# Fitting a minibinder to a polyketide cyclase

A phenylalanine set on a strand distinguishes a site otherwise built from loops and helix on the target, a polyketide cyclase from Actinomycetes. A 67-residue minibinder is edited against this site. All structures and binding outcomes described here are computed, and none is measured.

Target sequence: MAHTFTSAVVPATADAVWRAVRPFDGLGGWHPAIDTCVLKEGGPTTVGSLRQLRFADGLTVVTERLTALDDTARTFTYELVEHPFPVRRSVSTLRVTPVTDTGEAFVEWWADSVEEAADSAGAQALVRELYGSGLAALRQRFAPARDTLTG

Starting binder: MSALGFLLRLLLRHFDRYAEQGDFEKAYEVIRAMERLARRYPPEDDDAEIVTLELRGERYVFRFPRR

Structure prediction before any mutation:
């Protein structure tokens, strides 16, 4: 059993960040490593929905199922269904919590997996990089805008 | 932390797997994907990260920004 955890503070309200991340088919719109994200079954916030991800490496395809979503707690959980990774089972959770002192959002993204022993460290590094780059992208998306007029 | 680090690690894992299995057609697909990735992420200065893949006696060299 392996646990991989990442987090970041995003300069926006918890509600704004939750609206950006909660659609299950919306990952390609904010995560730079994801080329396309389309529903194969269900709807963007319907538990049981199935999404197919094409990674921006041009080769990797993953299918995942939404297993829980709670709008009050601002969290959703999903599991790997079809994938090329050396894991037998992986369950991931993303959660958005208000930072009451600053009005910002604390975003947590973690995975719990049953990994093949020979490749556990490599699999955890991949997940850490995937989630870390996604959180960095959220910070960038909500960073103060720059007004630039160019011809 | 950028998407490039993740995508590089992912392609390298695919390459190692296909090469070990003797699936050279798929290993060449990874080489082509590496070429496309290098075009998408060109280094901004002379301090580039060099990635070298070797398959069937040929060397393929790619330049990326440092991480």
């Amino acid at each position: 059993m392996a646990h991989t955890f990442t987090s970041a503070v995003v300069p926006a309200t918890a509600d704004a960040v939750w609206r950006a991340v909660r659609p299950f088919d919306g990952l390609g719109g904010w995560h730079p490593a994801i080329d396309t994200c389309v529903l194969k079954e269900g709807g963007p916030t319907t538990v049981g929905s199935l999404r197919q991800l094409r990674f921006a490496d041009g080769l990797t395809v993953v299918t995942e199922r939404l297993t829980a979503l709670d709008d009050t707690a601002r969290t959703f959980t999903y599991e790997l269904v079809e994938h090329p990774f050396p894991v037998r089972r992986s369950v991931s959770t993303l959660r958005v919590t208000p930072v009451t002192d600053t009005g910002e959002a604390f975003v947590e993204w973690w995975a719990d997996s049953v990994e093949e022993a020979a490749d556990s460290a490599g699999a955890q590094a991949l997940v850490r990089e995937l989630y870390g780059s996604g959180l960095a992208a959220l910070r960038q998306r909500f960073a103060p805008a720059r007004d630039t007029l160019t011809g | 932390m950028s998407a490039l680090g993740f995508l590089l690690r992912l392609l390298l894992r695919h390459f190692d797997r296909y090469a070990e299995q003797g699936d050279f057609e798929k290993a060449y697909e990874v080489i082509r994907a590496m070429e496309r990735l290098a075009r998408r992420y060109p280094p901004e200065d002379d301090d580039a990260e060099i990635v070298t893949l070797e398959l069937r006696g040929e060397r393929y060299v790619f330049r990326f920004p440092r991480r």

Initially, the binder's first helix lays Phe6 and Leu10 against that residue, target Phe55, while its second helix reaches target Leu59. Each variant is made from the running best, and its edits are carried forward only if predicted binding improves.

## The second helix and the amino-terminal end

Set against the running best, the Tyr28Glu variant is predicted to bind about equally well. Neither side chain makes steady target contact from this second-helix position, which may explain why the added charge is tolerated.

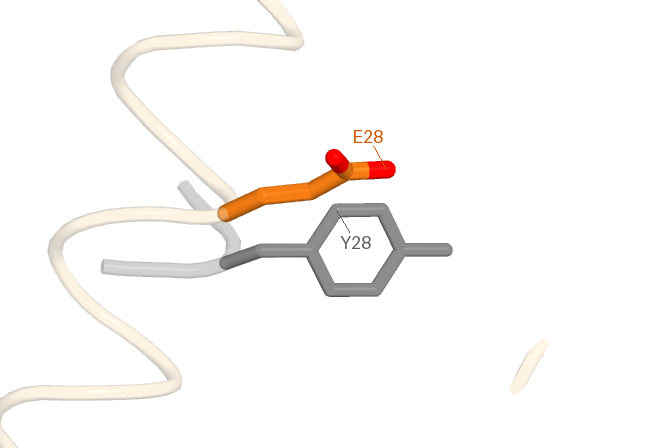
Tyr28Glu, old side chain gray and new orange, with no target residue (blue in other close-ups) near enough to draw. Here and below, any dashes link polar atoms that lie close in one sampled model; the discussion ignores those that don't recur across predictions.

By the model's reckoning, Phe6Tyr with Val30Trp gives a weaker binder. The pose changes: binder residue 6 leaves target Phe55 and its neighbours for the loop of Pro84, Phe85 and Pro86, while residue 30 moves from target Leu59 to target Ala33. Either enlargement could be responsible.

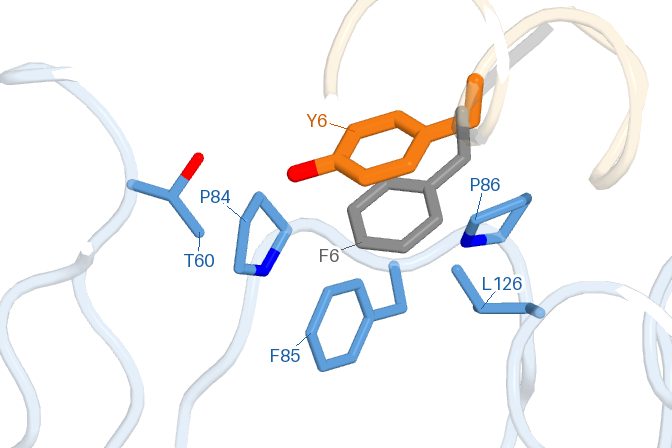
Phe6Tyr near target Pro84, Phe85 and Pro86, with the old binder laid onto the new pose.

Following Met1Gly and Ala3Val, the complex shows improved predicted binding, and both edits are kept. Binder Gly1 gives up methionine's contact with target Gly132, Val3 stays against target Pro32 and Ala33, and binder Arg36 gains a hydrogen bond to the backbone of target Gly58. Valine may cover its nonpolar patch better, but neither edit is tested alone.

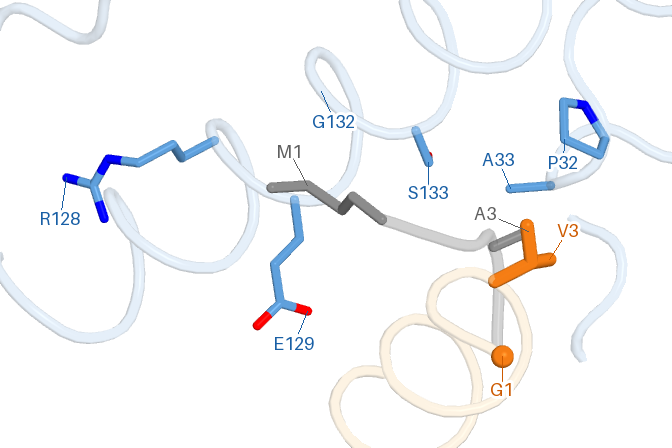
Ala3Val and Met1Gly with target Pro32, Ala33 and Gly132.

## The first helix and its flanks

For Phe6Tyr with Leu11Ala, the prediction is that binding falls sharply. Binder Tyr6 retains phenylalanine's partners, target Ala33, Phe55, Leu126, Glu129 and Leu130, but brings a hydroxyl into largely nonpolar surroundings. Binder Ala11 loses target Asp57 and only grazes Leu59. Both changes could be costly.

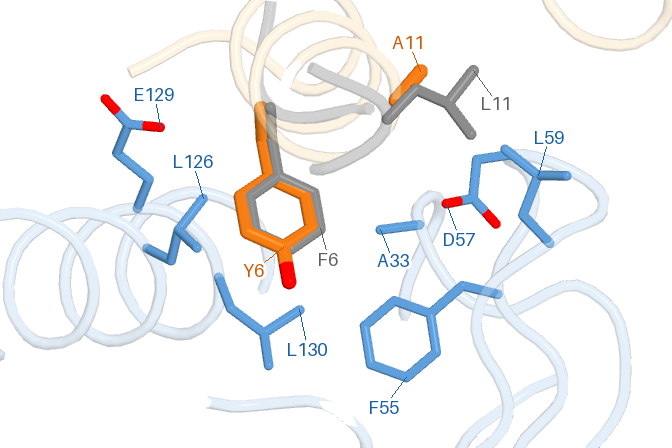
Phe6Tyr and Leu11Ala with target Phe55, Asp57, Leu59 and Leu130.

Comparing Phe6Arg plus Leu10Asn with the running best, the computed advantage lies heavily with the running best. Both original side chains touch target Phe55, and their polar replacements presumably suit its ring poorly. The variant cannot be placed reliably, so its contacts are unknown.

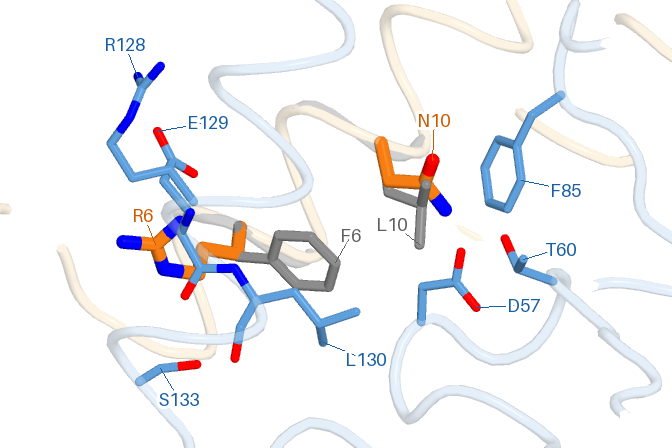
Phe6Arg and Leu10Asn laid onto the earlier pose, near target Thr60, Phe85 and Glu129.

Arg9Phe with Phe62Leu is predicted to make a worse binder. Binder Phe9 rests on target Ala125 and Leu126 but forfeits arginine's salt bridge to Glu129, and the hydrogen bond from binder Arg36 also disappears. Position 62, on a binder strand, has no steady target contact either way, although an indirect effect remains possible.

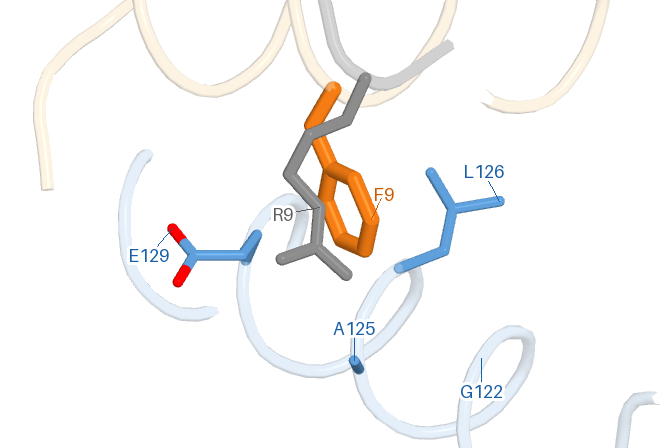
Arg9Phe with target Ala125, Leu126 and Glu129.

When the variant bearing Val3Asp and Ala33Lys is set against the running best, its modelled binding is inferior. Binder Asp3 adds a backbone hydrogen bond with target Ser133, yet places a charge beside nonpolar target Pro32 and Ala33. Binder Lys33 leans on target Leu59, which loses contact with binder Leu11. Either change might outweigh the new bond.

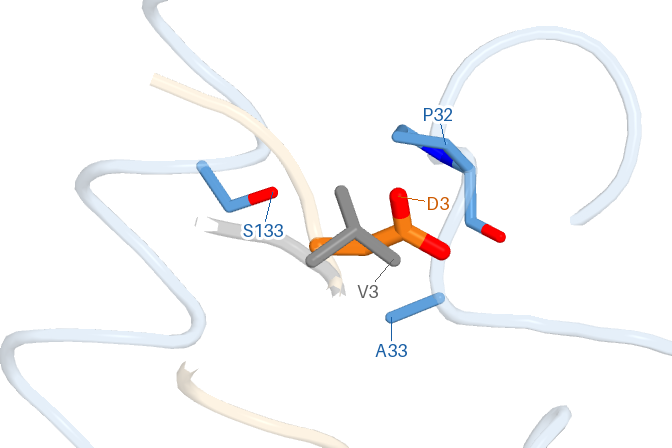
Val3Asp with target Pro32, Ala33 and Ser133.

The model judges Arg13Asn with Arg36Ala about as good as the running best. Binder residue 13 loses its salt bridge to target Asp119, and residue 36 its hydrogen bond to target Gly58. These polar links seem dispensable, perhaps because water competes for them, though new contacts from binder Arg9 and Leu10 may compensate.

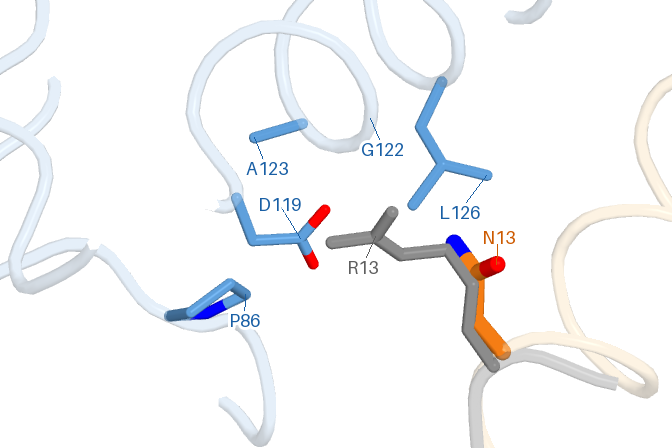
Arg13Asn with target Asp119, Gly122 and Leu126.

## Around target Phe55 and the neighbouring loops

Following Phe6Val, predicted binding improves, and the edit is carried forward. Valine keeps target Glu129 and Leu130 but no longer reaches Phe55 or Leu126. Meanwhile, binder Arg9 gains target Ala125 and Leu126, and binder Leu10 gains target Asp57. The smaller side chain may let the whole helix settle more comfortably.

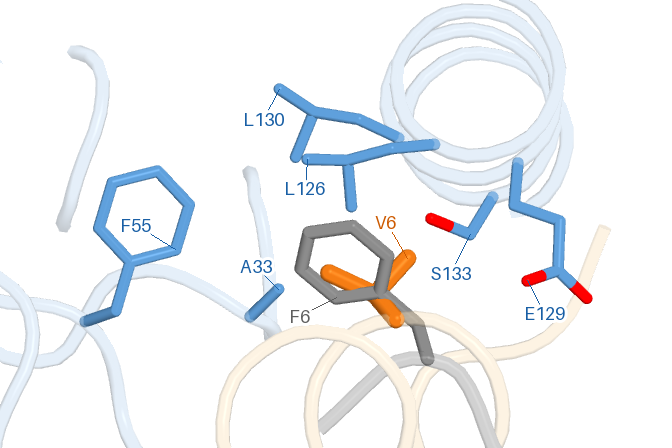
Phe6Val with target Phe55, Leu126, Glu129 and Leu130.

The call for Arg13Tyr with Ala33Leu is that predicted binding rises, so both join the running best. Binder Tyr13 exchanges the salt bridge to target Asp119 for a seat against Pro84, Phe85 and Pro86, with a hydrogen bond to the Pro84 backbone. Binder Leu33 covers target Gly58 as well as Leu59. Aromatic rings generally sit well against prolines, as leucine does against leucine, so either edit could contribute.

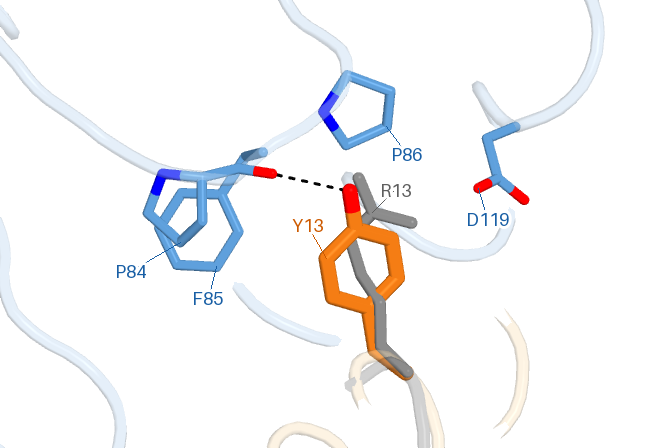
Arg13Tyr with target Pro84, Phe85, Pro86 and Asp119.

Between Val6Tyr and the running best, the prediction strongly favors the running best. Tyrosine reaches target Phe55 and Leu126, which valine does not, so touching more of the target is no guarantee of a better fit. Crowding and a poorly accommodated hydroxyl are plausible costs, consistent with both earlier Tyr6 variants.

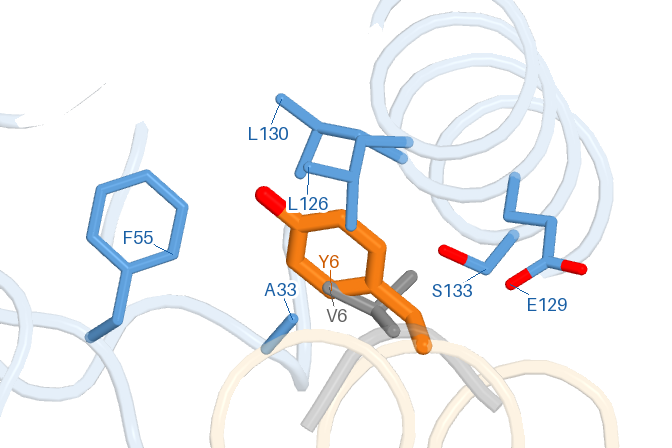
Val6Tyr with target Phe55, Leu126 and Leu130.

Leu11Ser is expected to give a far worse binder. Leucine lies against target Asp57 and Leu59, whereas serine holds no steady contact. This single edit suggests that the loop needs nonpolar cover that a short, polar side chain cannot supply.

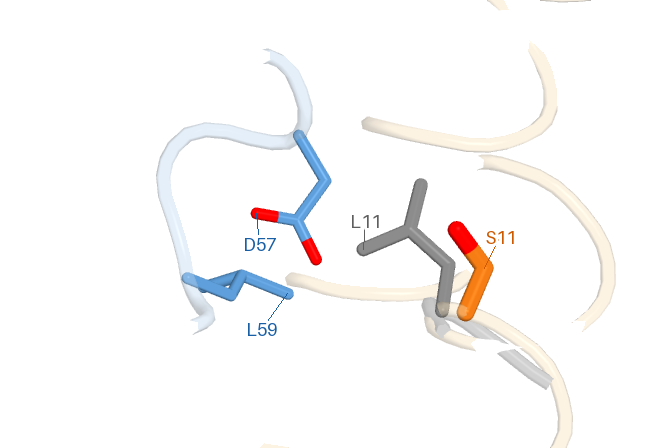
Leu11Ser with target Asp57 and Leu59.

## Along the length of the first helix

Set beside the running best, Gly5Arg with Arg9Asp is about level in predicted binding. Binder Asp9 loses the salt bridge to target Glu129 and merely brushes Leu126, while binder Arg5 comes to lie against target Glu129. The new arginine, one helical turn away, may offset the loss of the old.

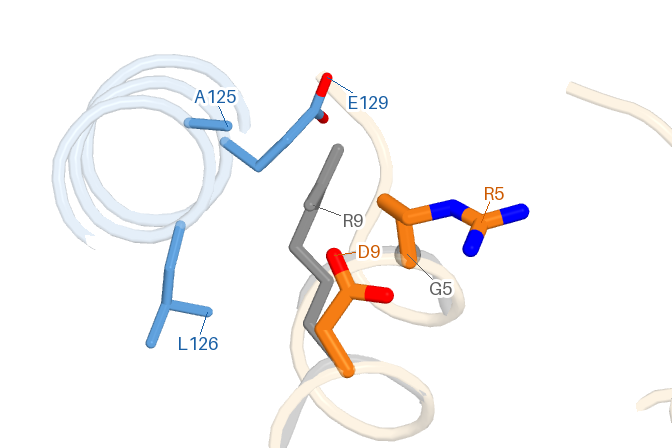
Arg9Asp and Gly5Arg with target Ala125, Leu126 and Glu129.

By the model's estimate, His14Lys with Leu33Ala binds far more weakly. Binder Lys14 still touches target Leu59 and Thr60, but lacks histidine's hydrogen bond to Thr60 and its contact with Pro84. Binder Ala33 loses target Gly58, and binder Tyr13 loses its hydrogen bond. Histidine may help bridge the two target loops, though the edits' effects cannot be separated.

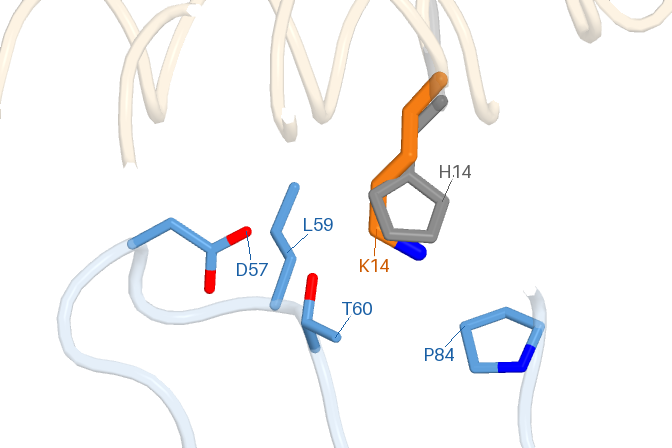
His14Lys with target Leu59, Thr60 and Pro84.

After Leu10His, the complex shows severely impaired predicted binding. Leucine nestles among target Phe55, Asp57, Thr60, Phe85 and Leu126; histidine, in a shifted pose, meets only target Gly122. A flat, polar ring apparently cannot replace leucine in this largely nonpolar hollow.

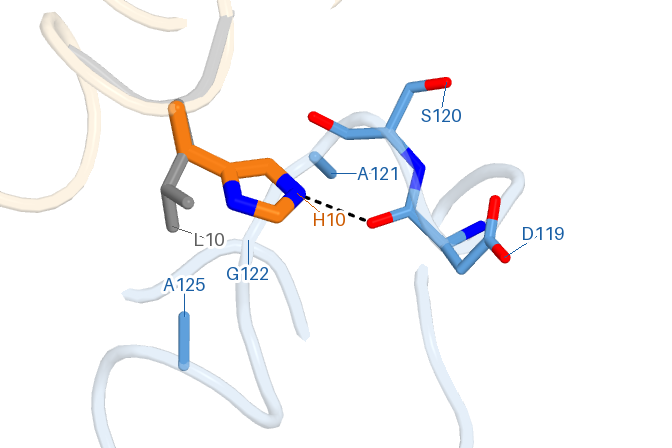
Leu10His near target Asp119, Gly122 and Ala125, with the old binder laid onto the new pose.

For Tyr13Phe, computed binding is essentially flat, and tyrosine stays. Phenylalanine preserves the contacts with target Pro84, Phe85 and Pro86 without the hydrogen bond, suggesting that the ring matters more than the hydroxyl.

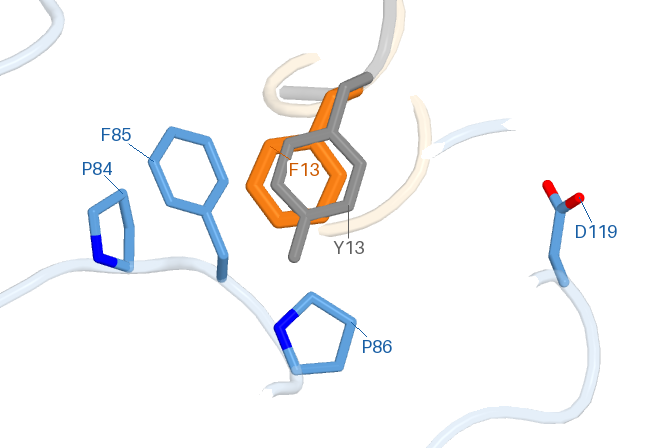
Tyr13Phe with target Pro84, Phe85 and Pro86.

Weighed against Ser2Tyr plus Val3Ile, the running best holds the predicted advantage. Binder Tyr2 reaches target Gly132 and Ser133, where serine makes only glancing contact with that helix, but binder residues 3 and 6 both lose target Ala33. The added bulk may lift this end of the binder from the loop.

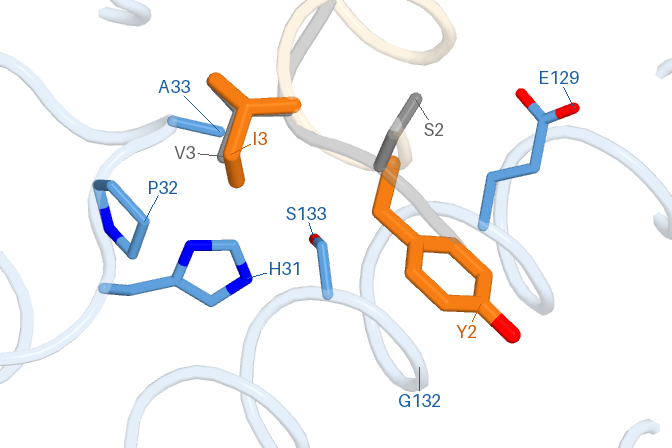
Val3Ile and Ser2Tyr with target Pro32, Ala33, Gly132 and Ser133.

## The interface as a whole

The best design overall carries Met1Gly, Ala3Val, Phe6Val, Arg13Tyr and Ala33Leu. It is predicted to bind far better than the starting binder, and its interface is modelled with confidence.

Final binder: GSVLGVLLRLLLYHFDRYAEQGDFEKAYEVIRLMERLARRYPPEDDDAEIVTLELRGERYVFRFPRR

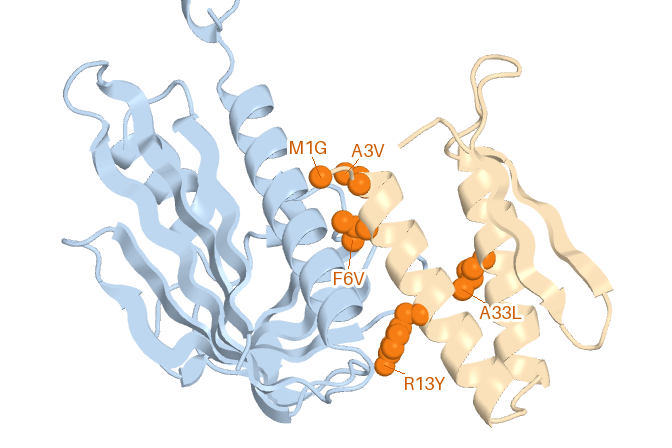
The final complex, target pale blue and binder pale orange, with side chains that differ from the start as orange spheres.

The predictions favor a largely nonpolar face on the binder's first helix, with Leu10 against target Phe55 and Phe85 and Leu11 against target Asp57 and Leu59. They also favor compact valine at binder position 6. Support for Val3 beside target Pro32, His14 bonded to target Thr60, and second-helix Leu33 over target Leu59 comes only from paired edits. The same holds for an aromatic ring at binder position 13, where tyrosine and phenylalanine serve about equally. An arginine near target Glu129 may help, whereas the salt bridge to target Asp119 appears optional. For predicted binding, the clearest things to avoid in the binder are tyrosine at position 6, a polar side chain at 10 and a short one at 11.